User: How does the starting minibinder sit on its target, the probable GTP-binding protein EngB from an Oscillospiraceae bacterium?

Target: MNLKKASFEFAVGIPSGFPLCTVPEIVFSGRSNVGKSSMINSLLNRKSLAHTSSAPGKTATVNFYNIGFCRFVDLPGYGYAKVPPAEKQRWAELVEGYFAAERDVRLVIQIFDMRRPPTQDDMQMIYFLKDSGIPLIAAAAKSDKLNSSKRSEQISRLDEIFRKINAEYIPFSSFSGEGAEQIRRRIIASCRR

Starting design: SIRKESIRILFQLFLGPEKAEKKLEEFEKSIDKISDPDAKETYREAFEETKKKVRRNIELLKQ

The two are predicted to dock like this:
């Protein structure tokens, strides 16, 4: 994987603006401020290539990055507390439009904060992906924020949650590098089919 | 396509169970208008599968 050629390509705010799908796509999904941009930068060994796509007051966009053998697709973060209904509707139309289009989605990386169980919105996205037959792994982000006792407790809880839903998770930290190489391998493997 | 319709219906759950149920009803009505019996049966099978998924997800989200 030649990470030095990675570059931002497009920010798309409406479904009719999605580019033609010419390469495998790896999708990043998660709540606003979960660390999605930090993960993308960490996976690419870059400092500031990816930026927050759903900051307060900004119009939500889907951001596309050229990796060469694939694209990274950064979905707008979700966070339903206290957003106007029209903004929630626009978010839904954009993301629904992405997944309903003719796209070569090889893997969705669903990101949540390891310090807490997946939120209801996180679980809802996971159920959607599984029911739609879209391959996914969950990334339990910010793993470096747990001391060993709380980490052990949370792993036990997450093991049970993900076993019941028949889905996989990987602890991840952009700070310590935990899980980054494992996620990179999964990305590469998903694109070779 | 069947896949696109299923995705649209399932994703409506983010907007609430009522929105997803409405899309299910619209999908069912469109199937009733299909004249080719083989196509109609294929779409009805997809509808029943999607309906099951919607109902299961609503129940799981209550927990």
């Amino acid at each position: 994987m030649n990470l030095k050629k990675a570059s931002f390509e497009f920010a798309v705010g409406i479904p009719s603006g999605f580019p033609l799908c010419t390469v495998p796509e790896i999708v990043f999904s998660g709540r606003s401020n979960v660390g999605k941009s930090s993960m993308i930068n960490s996976l690419l060994n870059r400092k500031s290539l990816a930026h927050t796509s759903s900051a307060p007051g900004k119009t939500a966009t889907v951001n596309f990055y050229n990796i060469g053998f694939c694209r990274f697709v950064d979905l707008p973060g979700y966070g339903y507390a206290k957003v106007p209904p029209a903004e929630k509707q626009r978010w839904a139309e954009l993301v629904e439009g992405y997944f309903a289009a003719e796209r070569d989605v090889r893997l969705v990386i669903q990101i949540f904060d390891m310090r807490r169980p997946p939120t209801q919105d996180d679980m809802q996205m996971i159920y959607f992906l599984k029911d739609s037959g879209i391959p996914l792994i969950a990334a339990a982000a910010k793993s470096d924020k747990l001391n060993s006792s709380k980490r052990s407790e949370q792993i036990s809880r997450l093991d049970e949650i993900f076993r019941k839903i028949n889905a996989e998770y990987i602890p991840f930290s952009s700070f310590s590098g935990e899980g980054a190489e494992q996620i990179r391998r999964r990305i590469i493997a998903s694109c070779r089919r | 396509s069947i896949r696109k319709e299923s995705i649209r219906i399932l994703f409506q759950l983010f907007l609430g169970p009522e929105k997803a149920e409405k899309k299910l009803e619209e999908f069912e009505k469109s199937i009733d208008k299909i004249s080719d019996p083989d196509a109609k049966e294929t779409y009805r099978e997809a509808f029943e599968e999607t309906k099951k998924k919607v109902r299961r997800n609503i129940e799981l989200l209550k927990q």

Reply: All structures and binding changes here are computed, coming from a structure prediction model and its score for the interface, not from measurement. The binder has 63 residues, and every residue named with a higher number is the target's.

Binder helix 1 lies across a largely helical surface. I7 meets F99, A100 and F128, L10 meets F128 and D131, and F11 nestles among W91, A92, V95, E96, M125 and F128. F14 and L15 extend this nonpolar strip toward K88. From helix 3, K53, R56 and N57 converge on the target's D131, while L60 and L61 rest against Y127. The best design so far serves as the template for each variant.

User: What does F14->W/L61->Q do?

Reply: Predicted affinity decreases. W14 keeps the contacts with W91, Q124 and M125 and reaches Y78 and D121, but loses the backbone hydrogen bond to K88, while F11 leaves M125. Q61 only grazes Q124, giving up leucine's packing on Y127 and backbone bond to Q120. Either the bulkier ring or the lost leucine could be responsible.

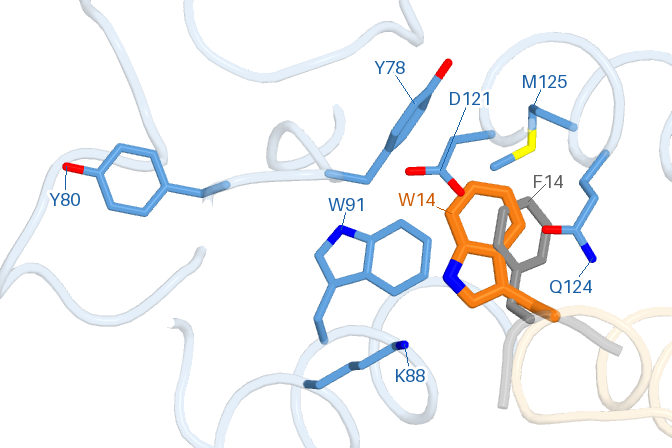
F14->W near target W91, Q124 and M125, with the old side chain gray, the new one orange and target residues blue. These views use one predicted model apiece and draw its polar contacts as dashes; the description keeps to bonds found in a majority of the models.

User: What about R3->V/K53->R?

Reply: This variant is far inferior by the score. R3 only brushes F99 and I134, and V3 has no steady contact. R53 touches D131 and bonds to its backbone just as lysine does. These small differences do not explain so large a drop.

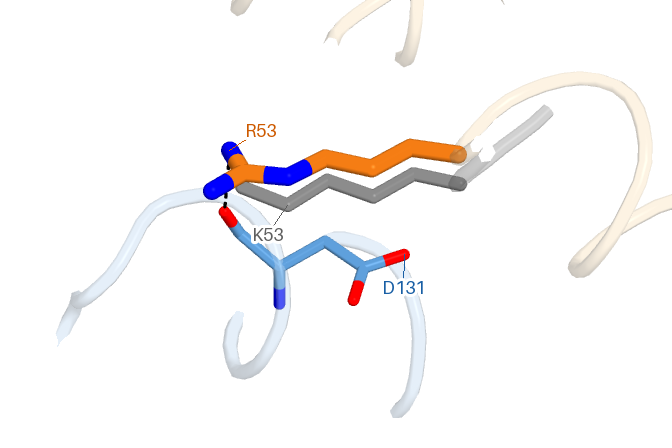
K53->R beside target D131.

User: And I7->F/N57->K?

Reply: Predicted affinity falls sharply, and the model cannot place the binder with confidence. A rigid ring may fit poorly in isoleucine's spot by F99, A100 and F128, or lysine may not reproduce asparagine's hydrogen bond to D131, but there are no reliable contacts to judge from.

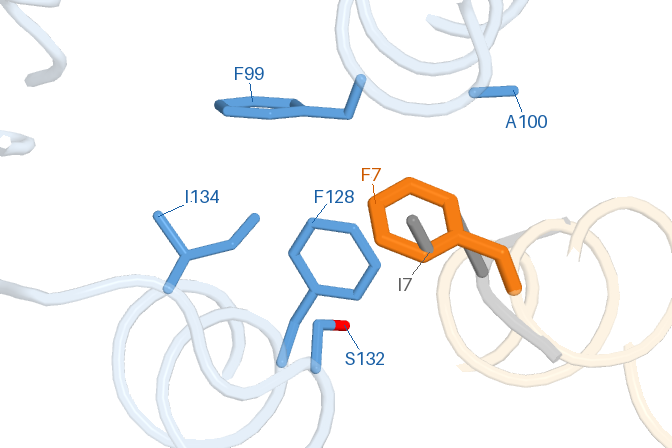
I7->F with target F99, A100 and F128.

User: How does F14->T/N57->L fare?

Reply: It is much inferior by the score. Small T14 hardly reaches W91, Q124 and M125, which the phenyl ring covers. L57 lies against Y127 and D131, but its side chain cannot hydrogen-bond, and K53 also loses its packing on D131. Both ends of the interface probably suffer.

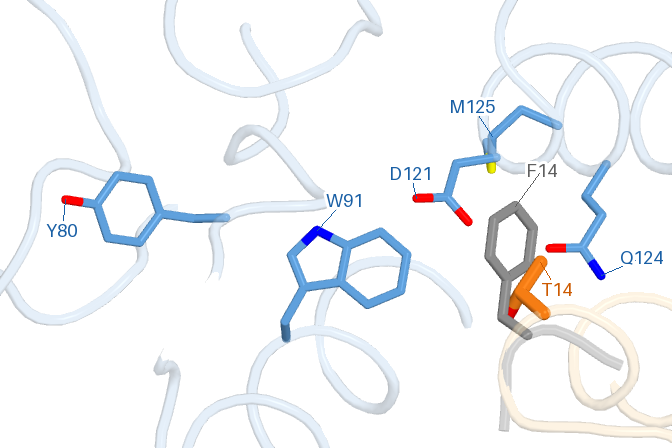
F14->T near target W91, Q124 and M125.

User: What happens with K53->R/L60->F?

Reply: Predicted affinity goes down. R53 retains lysine's contacts with D131, and F60 rests on Y127 as leucine does. The larger side chains find no new partners, and the contacts leave the decline unexplained.

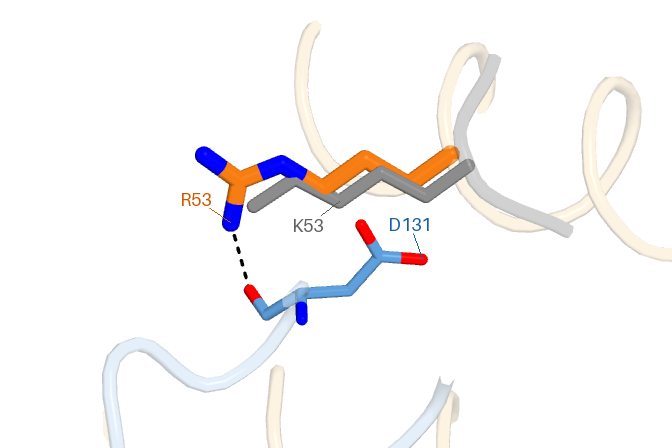
K53->R next to target D131.

User: What does S6->V/A39->E give?

Reply: The variant is superior by the score and becomes the template. Neither position 6 in helix 1 nor position 39 in helix 3 touches the target steadily, before or after. Any benefit is presumably indirect, perhaps through the binder's own fold.

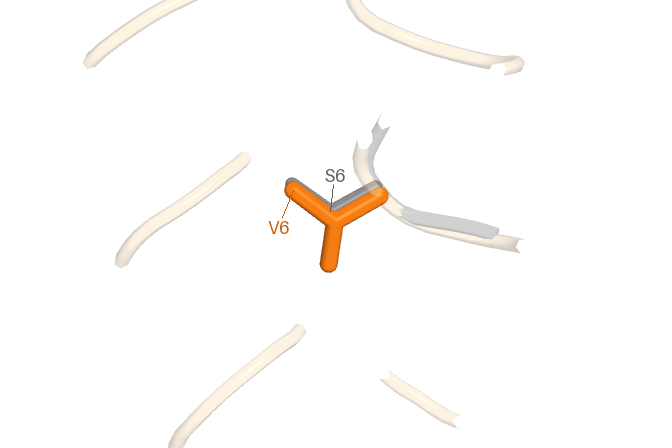
S6->V, with no target residue close enough to draw.

User: How about K53->R/L60->R?

Reply: Predicted affinity decreases relative to the new template. R53 preserves the D131 contacts, and R60 stays on Y127 while adding a salt bridge to D131. R8 gains one with E96 too, though L15 leaves Q89. Since K53 and R56 already attend D131, more positive charge there may offer little.

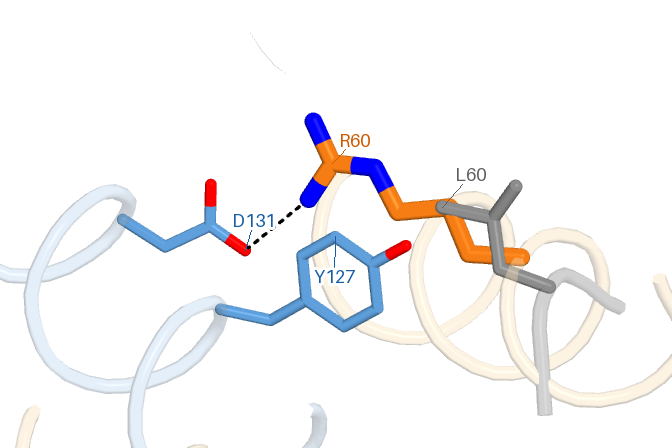
L60->R with target Y127 and D131.

User: And Q12->Y/K53->E?

Reply: The score ranks it far inferior. Y12 gives up glutamine's hydrogen bond to E96 and merely skims Q89 and E93. E53 loses the bond to the D131 backbone and sets a negative charge beside that aspartate, while L10 slips off it. Repulsion is a plausible cause, though it is not tested alone.

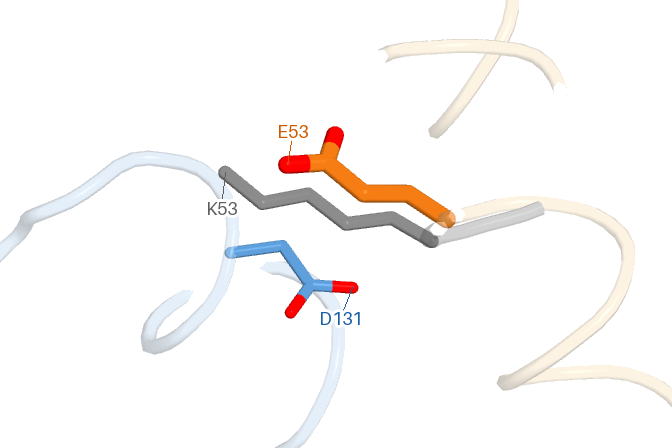
K53->E beside target D131.

User: What comes of I7->N/F11->L?

Reply: A large decrease in predicted affinity. Polar N7 keeps F128 and hydrogen-bonds to S132, but abandons F99 and A100. L11 picks up F99 yet no longer reaches W91, A92 or M125, and L10 loses D131. New contacts from L13 to Q124 and F14 to D121 apparently cannot offset a less well filled hydrophobic core.

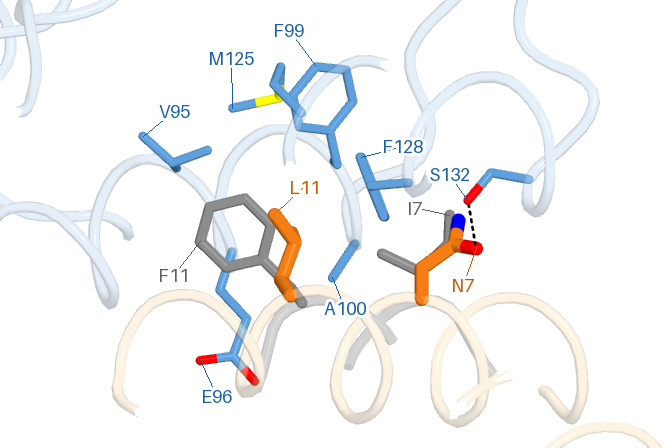
F11->L and I7->N among target V95, F99, F128 and S132.

User: What about R3->H/L10->E?

Reply: This one is also far inferior by the score. H3 grazes only F99, whereas arginine also brushes A100 and A101. E10 stays on F128 but loses D131, and a carboxylate seems ill suited between an aromatic ring and another acid. At E96, a salt bridge from R8 appears and Q12's hydrogen bond disappears.

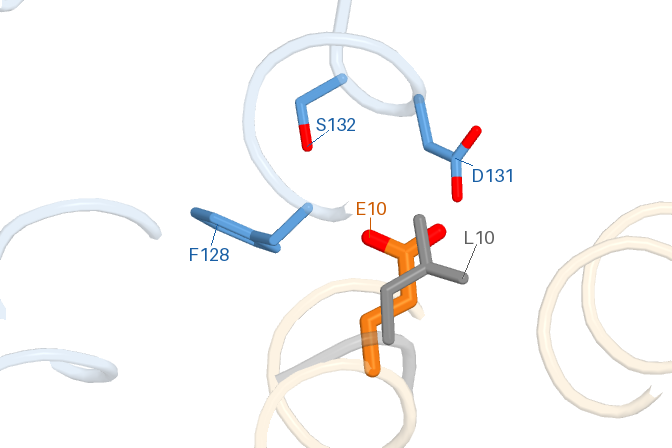
L10->E near target F128, D131 and S132.

User: How does E28->K/N57->Q do?

Reply: Predicted affinity increases, and both replacements enter the template. Q57, longer by one methylene, keeps the hydrogen bond to D131 and also lies against Y127, so it plausibly combines polar bonding with packing. Position 28 in helix 2 has no steady target contact either way, but an indirect contribution remains possible.

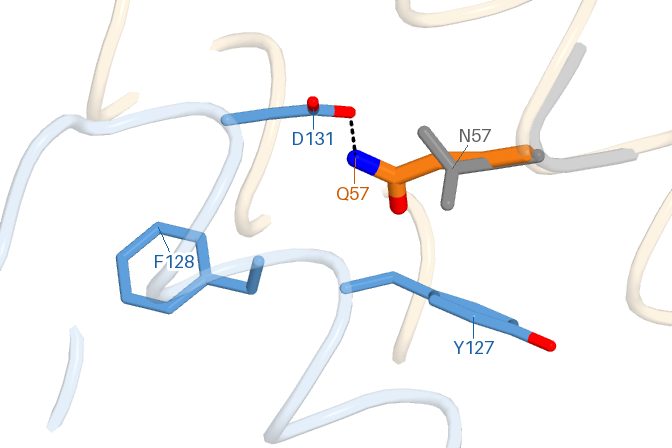
N57->Q with target Y127, F128 and D131.

User: And K53->R/R56->K?

Reply: Predicted affinity drops steeply. R53 again matches lysine's contacts, but K56 loses the salt bridge to D131 and finds nothing else. The charge is unchanged, which suggests that arginine's reach and broad guanidinium group matter at 56, although R53 may share the cost.

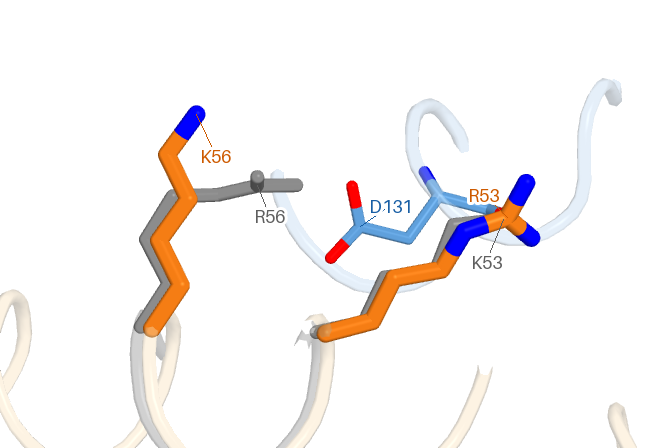
K53->R and R56->K around target D131.

User: What does I7->W/R8->I do?

Reply: By the score, it is greatly inferior. W7 keeps F99 but trades A100 and F128 for S132 and I134, as if too large for isoleucine's niche. I8 touches E96 and A100 but has no charge to complement the glutamate. Farther along the helix, F14 loses its backbone bond to K88.

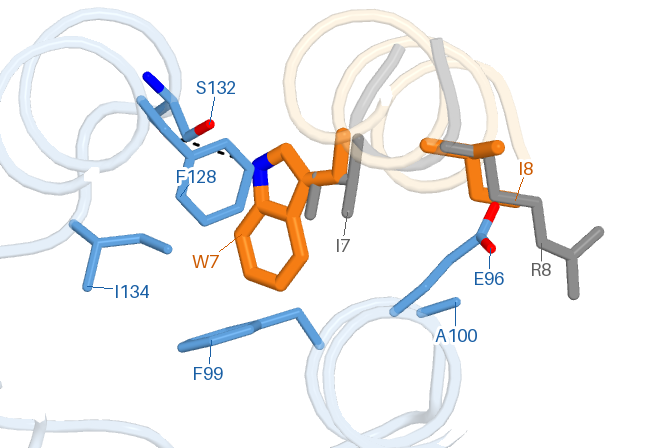
I7->W and R8->I near target E96, F99, F128 and I134.

User: How about L10->M/L60->M?

Reply: Predicted affinity decreases substantially. M10 holds F128 but loses D131, and M60 remains on Y127, while L61 shifts its packing from Y127 to Q120. Branched leucine may seat better than flexible methionine, though these modest changes only partly account for the result.

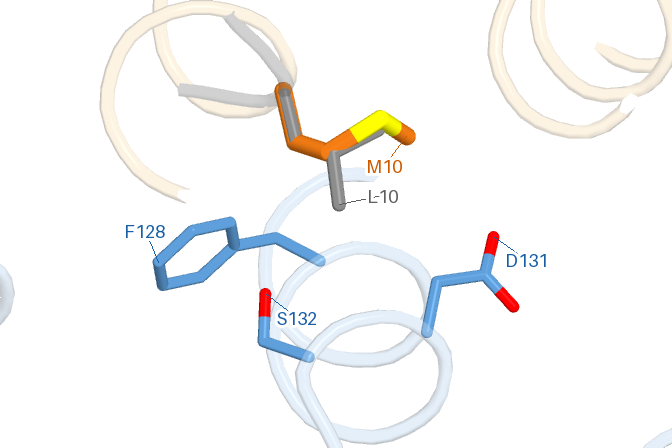
L10->M with target F128, D131 and S132.

User: What happens with R56->N/L61->D?

Reply: The variant is far inferior by the score. Short, neutral N56 loses the salt bridge to D131. D61 hydrogen-bonds to Q124 but gives up leucine's packing and its backbone bond to Q120. Helix 1 seems to shift too: F14 gains Y78 and D121, but the backbone bonds of L13 to Q124 and F14 to K88 vanish, as does L15's contact with Q89.

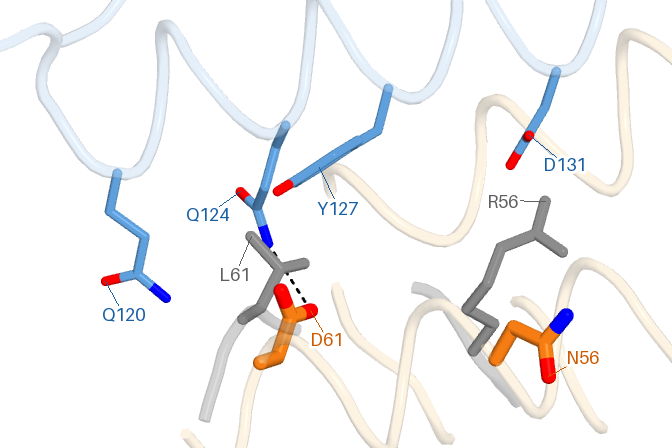
L61->D and R56->N with target Q120, Q124, Y127 and D131.

User: And R8->L/L15->V?

Reply: There is a large fall in predicted affinity. L8 touches E96 and A100 but removes a positive charge beside the acid. Shorter V15 only skims A92, where leucine spans K88, Q89 and A92, and F14's backbone bond to K88 goes. Leucine's reach may help hold this end of the helix down.

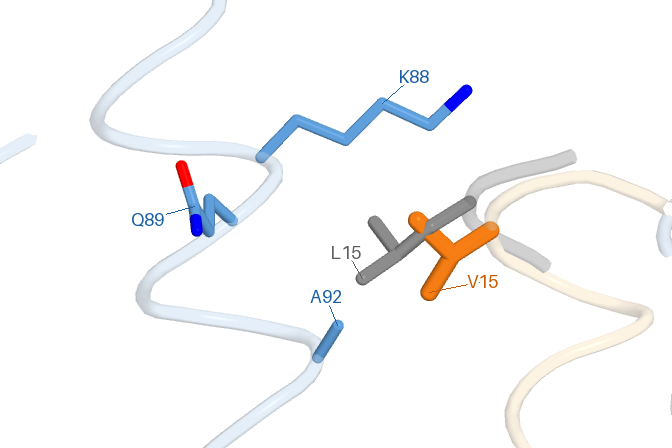
L15->V near target K88, Q89 and A92.

User: What about R3->I/L13->A?

Reply: It comes out much inferior by the score. Neither I3 nor A13 contacts the target steadily, so R3's light touch around F99 and L13's backbone bond to Q124 are gone. K4 gains E102, and R8 gains A100 and a salt bridge to E96, but the F14–K88, L15–Q89 and L61–Y127 contacts disappear. Alanine has the same backbone as leucine, so the lost bond suggests a change in seating.

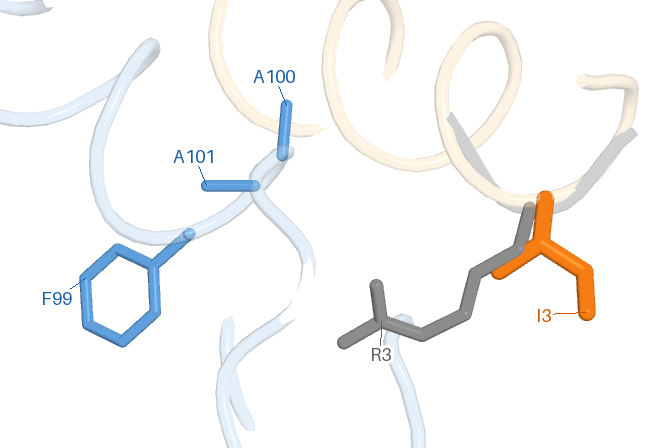
R3->I with target F99, A100 and A101.

User: How does Q12->A/F14->H fare?

Reply: Predicted affinity increases, and this becomes the template. A12 gives up the hydrogen bond to E96, which therefore looks dispensable. H14 keeps the backbone bond to K88 and the packing on W91, Q124 and M125, and adds F128, while Q57 gains a bond to the Y127 backbone. A compact, polar ring may suit this partly polar pocket, though the two replacements cannot be separated.

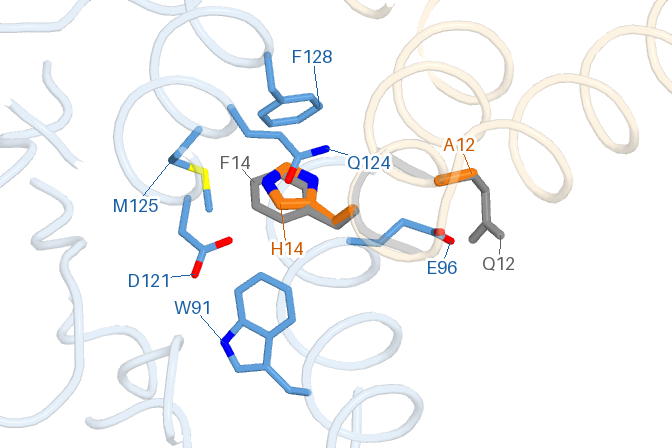
F14->H and Q12->A with target W91, E96, Q124, M125 and F128.

User: Which design is best overall?

Reply: That latest template, which carries S6->V/Q12->A/F14->H/E28->K/A39->E/N57->Q. It is far superior to the start by the score, and its interface is modelled with confidence. There, R3 hydrogen-bonds to the F99 backbone and R8 forms a salt bridge with E96.

Final design: SIRKEVIRILFALHLGPEKAEKKLEEFKKSIDKISDPDEKETYREAFEETKKKVRRQIELLKQ

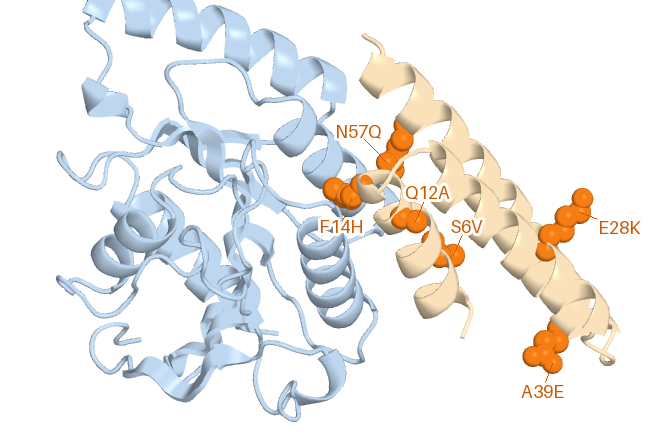
The final complex, with the target pale blue, the binder pale orange and side chains that differ from the start as orange spheres.

User: What does this target want from a binder?

Reply: Since replacements come in pairs, preferences at single positions are inferences. On helix 1, the predictions favor a closely fitted hydrophobic strip: isoleucine at 7, leucine at 10 and phenylalanine at 11 around the target's F128, with leucines at 13 and 15. Position 14 suits a single aromatic ring against W91, Q124 and M125, with histidine in the best design. Arginines at 3 and 8 are worth keeping, while 12 can be small.

On helix 3, they favor lysine at 53, arginine at 56 and glutamine at 57 around the target's D131, with leucines at 60 and 61 on Y127.

They disfavor acids near D131, bulky rings at 7, shorter side chains at 11 and 15, and polar residues in place of I7 or L61. Even conservative swaps, such as arginine at 53, lysine at 56 or methionine at 10 and 60, appear only in variants with lower predicted affinity, and an added salt bridge or hydrogen bond does not by itself promise a gain.